Researcher: What surface of the target, a peptide deformylase from a Patescibacteria bacterium, does this nanobody cover?
Target: MPRLLKIVTHPNPILRTKAADISPAELSEPKFKKFLDDLTLTMYRADGIGLAAIQVGRPINVAVVSTENGPFFLINSAIVSLGEKKELNPEGCLSVPGISGEVSRAIEIKVKGLALDGKAIEFSARDLFARVIQHEVDHLNGILFIDRAARTWKEDKSKKTK
Starting nanobody: QVQLQESGGGLVQAGGSLRLSCAGSGRLDSFYSIAWFRQAPGKEREFVSSIRWRGRTTVYRDSVKGRFTIARDNAANAVYLQMNSLKPEDTAVYYCAARRGRFAFHYWGQGTQVTVSS

Modeller: CDR3 reaches a largely hydrophobic patch formed by target loop residues I49 and L94 and helix residues L128, V132 and H135. The framework lies across strands bearing the target's P90 and W153, and binder arginines pair with its D47 and E155. Numbering is sequential along each chain, not an antibody scheme. All structures and binding effects here are predicted, not measured in a laboratory.

Researcher: In CDR3, R102 contacts target D47 and L94, with a backbone hydrogen bond to D47. Is binding lost with R102Y?

Modeller: No, the prediction is a large gain, and this becomes the working design. Tyrosine keeps the backbone bond, rests against target C93 and L94, and hydrogen-bonds to the target's G98 backbone. A ring with a polar tip probably suits this partly hydrophobic loop.

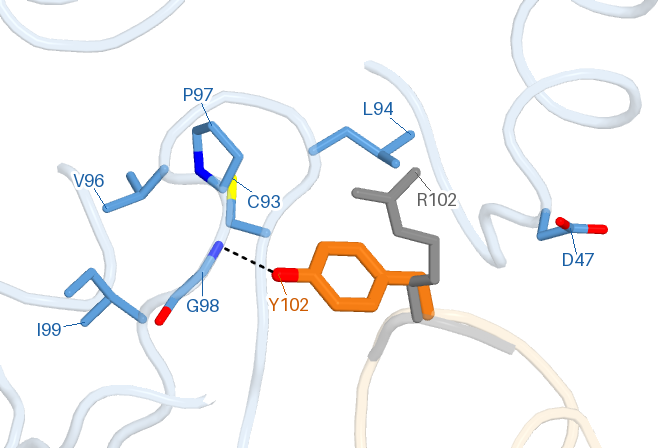
R102Y beside target D47, C93, L94 and G98, with the old side chain gray, the new one orange and target residues blue. Here and below, any dashes link polar atoms that lie close in one sampled model; the description keeps to bonds found in a majority of the models.

Researcher: Its neighbour G101 only grazes target D47 and I49. Is binding lower or higher after G101N?

Modeller: Much lower, as modelled. Asparagine adds no real contact, the nanobody shifts, and framework R45 loses its salt bridge to target E102. The loop may need glycine's small size or backbone freedom.

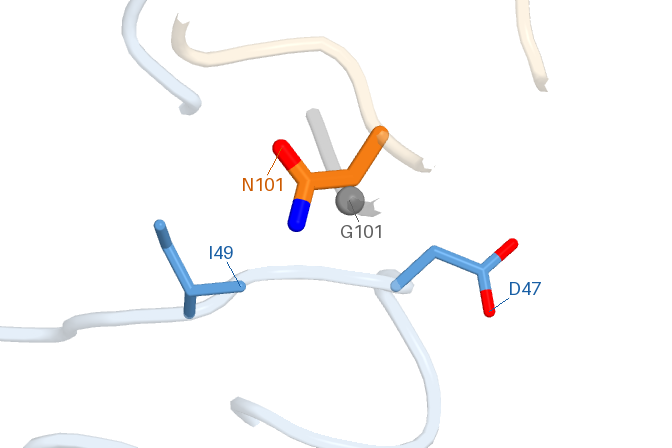
G101N with target D47 and I49.

Researcher: Y32 in CDR1 leans on target D47. Does Y32W strengthen or weaken the complex?

Modeller: It is predicted to weaken it greatly. Tryptophan adds a hydrogen bond to D47, but binder F105 loses a backbone bond to target P90, so the local gain may come at CDR3's expense.

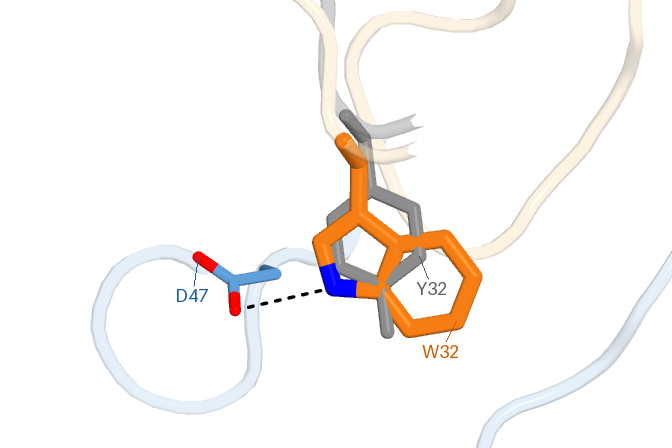
Y32W with target D47.

Researcher: One round combines S50K and V59I in CDR2 with G101L and F105M in CDR3. The original residues lie, respectively, near target E155, against E155, near D47 and I49, and against P90. Is binding lost?

Modeller: Yes, predicted binding falls sharply, and no reliable arrangement emerges. Replacing G101 again is suspect, but no substitution can be singled out.

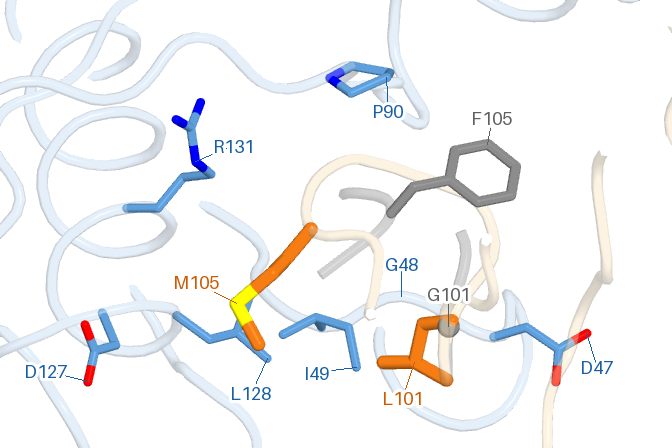
F105M and G101L, laid onto the earlier design's pose, with target D47, I49, P90 and L128.

Researcher: In CDR3, R99 pairs with target E155, F103 sits among I49, E91, L128, R131, V132 and H135, A104 skims that patch's edge, and F105 covers P90. Is binding lower or higher after R99K, F103I, A104L and F105I?

Modeller: Far lower in the prediction, with the nanobody's placement uncertain. Exchanging two rings for branched chains while enlarging A104 may spoil the loop's fit, though the effects are inseparable.

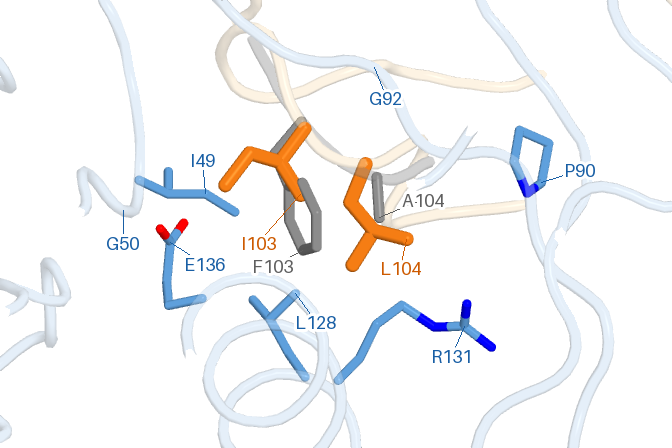
F103I and A104L with target I49, P90, L128 and R131.

Researcher: Back at Y32, against target D47, does Y32H strengthen or weaken the complex?

Modeller: The modelled complex is much weaker. Histidine still touches D47, so the contacts leave this unexplained. Both a larger and a smaller ring fare worse than tyrosine.

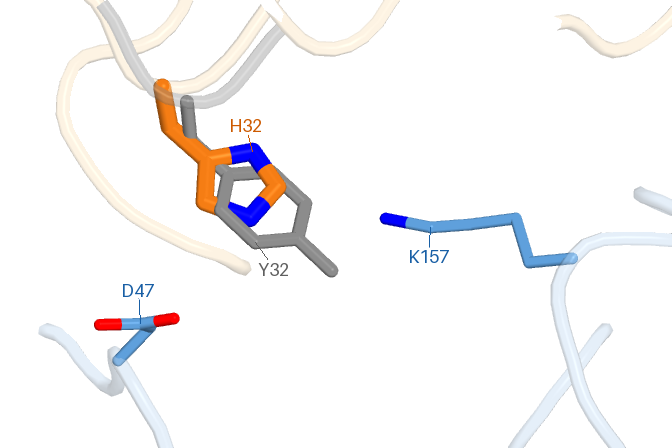
Y32H with target D47 and K157.

Researcher: S50 makes only glancing contact with target E155. Is binding lost with S50N?

Modeller: No, it is predicted to be preserved, and the working design keeps serine. Asparagine finds no lasting partner, so probably little is given up or gained.

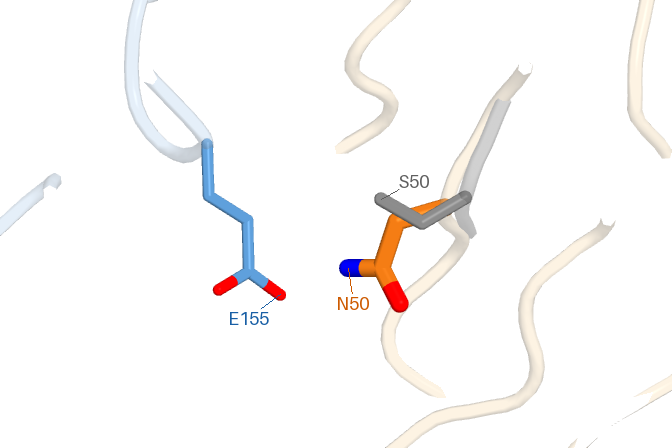
S50N with target E155.

Researcher: A104 brushes target P90, E91, L128 and R131. Is binding lower or higher after A104V?

Modeller: Computed binding is much lower. Valine presses on E91 and R131, but binder F103 loses target L128, H106 loses D127, and F105 loses its backbone bond to P90. The extra bulk seems to lever its neighbours away.

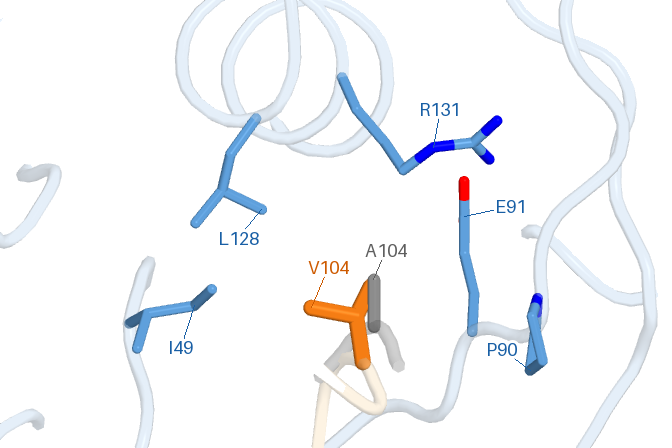
A104V with target P90, E91, L128 and R131.

Researcher: Does S50Y, replacing that serine at the fringe of target E155, strengthen or weaken the complex?

Modeller: It weakens the predicted complex considerably. Tyrosine reaches target W153 and hydrogen-bonds to E155, but the nanobody moves, parting framework F37 from W153 and framework E44 from target R151. Asparagine is tolerated here, so the ring probably demands too much room.

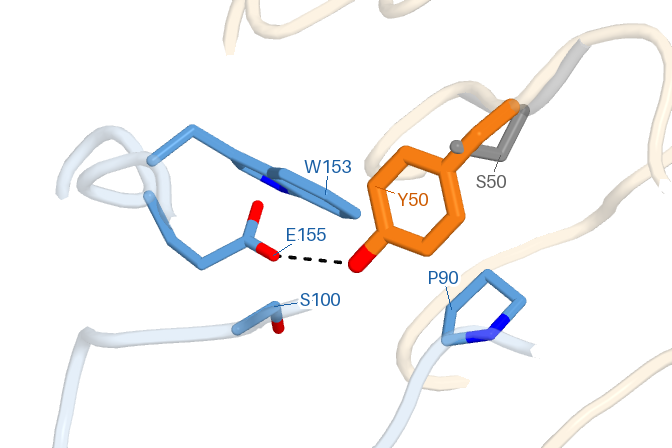
S50Y, with the old binder laid onto the new pose, beside target P90, W153 and E155.

Researcher: R99 forms a salt bridge with target E155. Is binding lost with R99V alone?

Modeller: Yes, a steep decline is predicted, with no dependable binding geometry. Valine has neither the reach nor the charge to pair with glutamate, which suggests that this bridge helps anchor the loop.

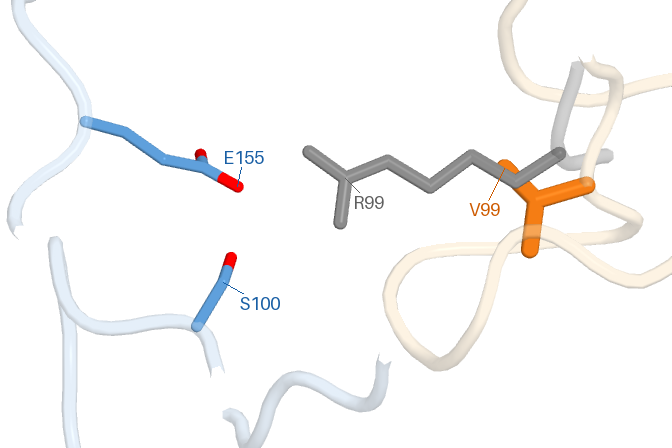
R99V with target S100 and E155.

Researcher: Y32 contacts target D47, S50 is near E155, A104 borders L128 and R131, and CDR3's H106 touches D127 and L128. Is binding lower or higher after Y32H, S50N, A104W and H106V?

Modeller: It is expected to be far lower, and the orientation is unresolved. Y32H is already costly alone, and tryptophan may crowd a spot where even valine fits poorly. H106V cannot be judged separately.

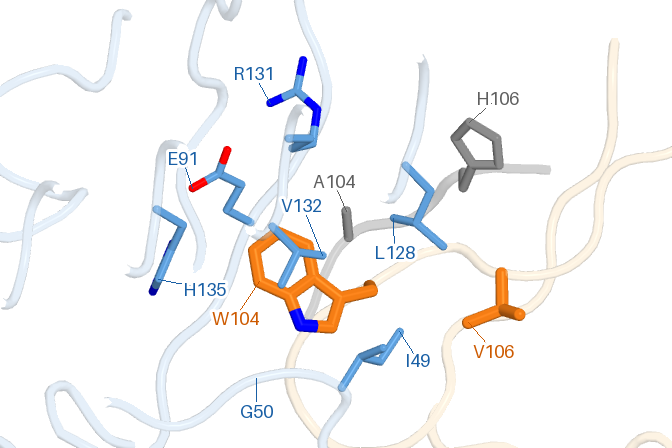
A104W and H106V with target I49, E91, L128 and R131.

Researcher: F105 rests on target P90 and bonds to its backbone. Does F105Y strengthen or weaken the complex?

Modeller: It strengthens the modelled complex and joins R102Y in the working design. The P90 contacts remain, and tyrosine also hydrogen-bonds to target E155. The hydroxyl likely helps by reaching a new partner without disturbing the ring.

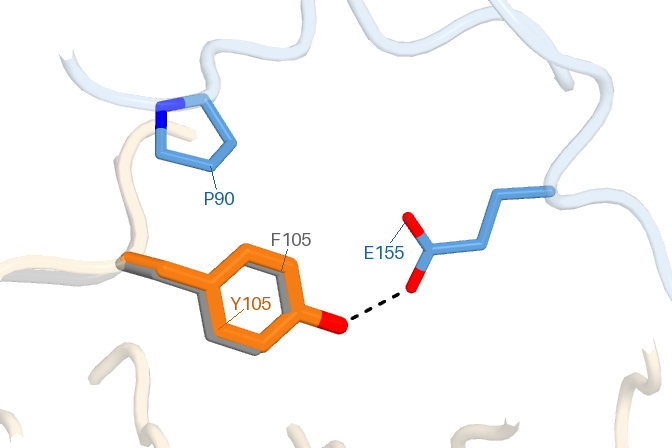
F105Y with target P90 and E155.

Researcher: F103 fills the hollow lined by target I49, E91, L128, R131, V132 and H135, and bonds to the G92 backbone. Is binding lost with F103M?

Modeller: Yes, predicted binding drops a long way. Methionine keeps those contacts except L128. In this setting, the slimmer chain may leave that side of the hollow underfilled.

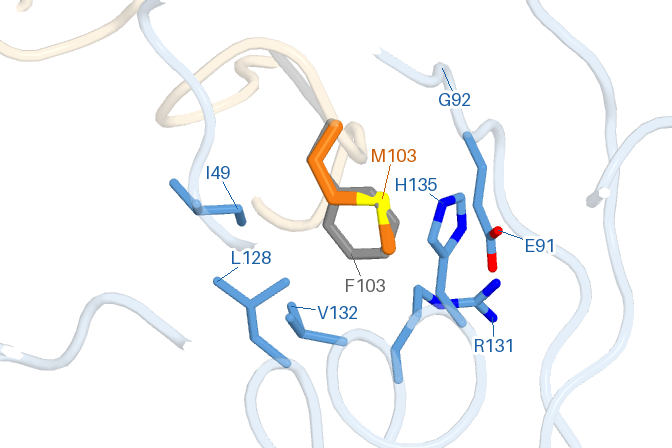
F103M with target I49, G92, L128, V132 and H135.

Researcher: CDR2's R54 pairs with target D47, Y102 lies along C93 and L94, F103 occupies the hollow, and H106 meets D127 and L128. Is binding lower or higher after R54K, Y102G, F103M and H106Y?

Modeller: Much lower, by the prediction. Binder Y106 contacts target I49 and L128, but K54 forms no salt bridge, G102 holds on only through its backbone, and M103 also loses target E91 and R131. Removing both neighbouring rings plausibly contributes, though the blame cannot be divided.

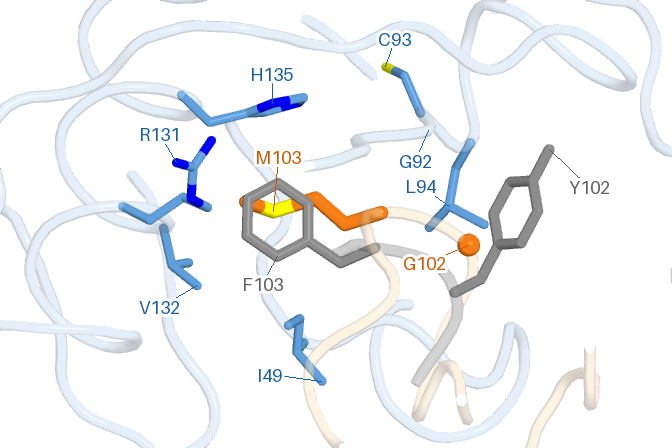
F103M and Y102G with target I49, C93, L94, V132 and H135.

Researcher: CDR1's D29 has no stable contact, CDR3's R100 just reaches target I49, and F103 and H106 both touch target L128. Do D29S, R100V, F103M and H106Y together strengthen or weaken the complex?

Modeller: They are predicted to strengthen it, and all four enter the working design. Binder V100 nestles against target I49 and L128, while Y106 contacts E87, D127 and L128 and hydrogen-bonds to the L128 backbone. S29 stays clear of the target. V100 and Y106 may cover the leucine that M103 leaves exposed, but no substitution earns individual credit.

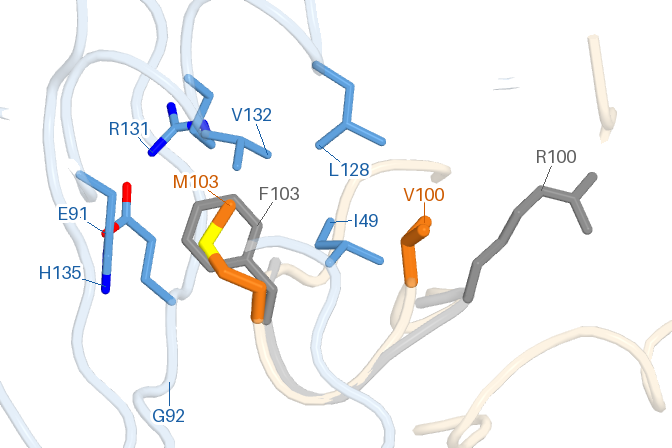
F103M and R100V with target I49, L128, R131, V132 and H135.

Researcher: With Y106 now touching target E87, D127 and L128, is binding lost with Y106M?

Modeller: No, computed binding is about the same, and tyrosine stays. Methionine contacts target N89 and L128 without the hydrogen bond, suggesting that covering the leucine matters more than that bond.

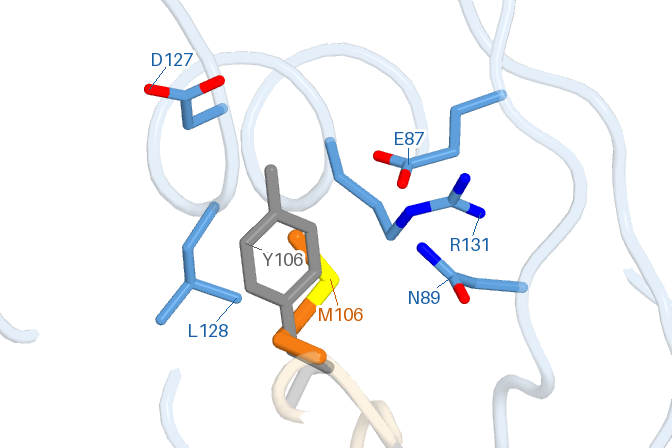
Y106M with target E87, N89, D127 and L128.

Researcher: CDR2's R56 and T58 make no consistent contact, V100 touches target I49 and L128, and Y106 spans E87, D127 and L128. Is binding lower or higher after R56N, T58R, V100F and Y106H?

Modeller: Far lower, as modelled. The CDR2 pair still has no partner, binder F100 and H106 retain only target L128, and binder Y105 loses its backbone bond to target P90. A poorer CDR3 fit is plausible, but the cause is not isolated.

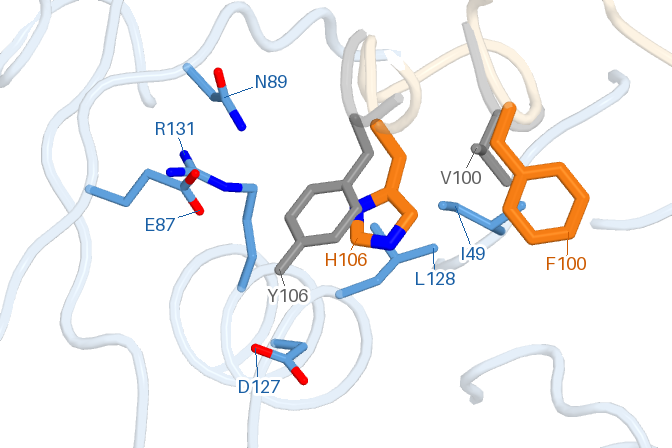
Y106H and V100F with target I49, E87, D127 and L128.

Researcher: Which design comes out best overall?

Modeller: The one carrying D29S, R100V, R102Y, F103M, F105Y and H106Y. It is predicted to bind far better than the start, with a confidently modelled interface.
Final nanobody: QVQLQESGGGLVQAGGSLRLSCAGSGRLSSFYSIAWFRQAPGKEREFVSSIRWRGRTTVYRDSVKGRFTIARDNAANAVYLQMNSLKPEDTAVYYCAARVGYMAYYYWGQGTQVTVSS

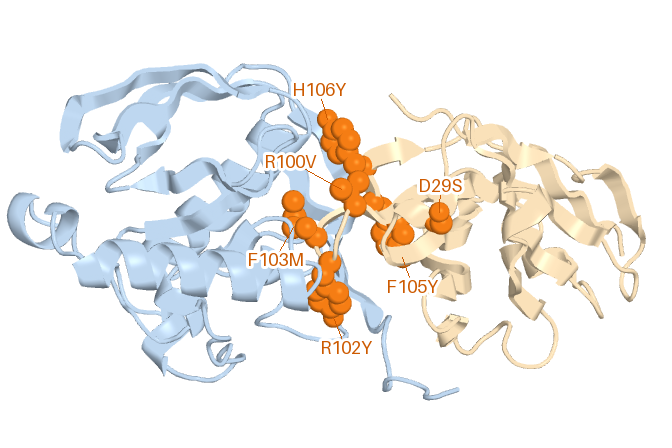
The whole final complex, with the target pale blue, the binder pale orange and side chains that differ from the start as orange spheres.

Researcher: What does this target want from a binder?

Modeller: The predictions favor hydrophobic coverage of the target's I49, L128, V132 and H135. Binder position 103 is central: phenylalanine serves, while methionine fares well only in the combination that includes V100 and Y106. Position 106 then accepts tyrosine or methionine. Tyrosines are favored at binder 102 and 105, where a ring meets target L94 or P90 and a hydrogen bond reaches G98 or E155.

Around this core, the predictions favor keeping binder R99 opposite target E155, Y32 against target D47, and framework F37 and F47 over target W153. They argue against enlarging binder G101 or A104, placing a ring at position 50, or adding a local contact that displaces CDR3's backbone bonds or the framework.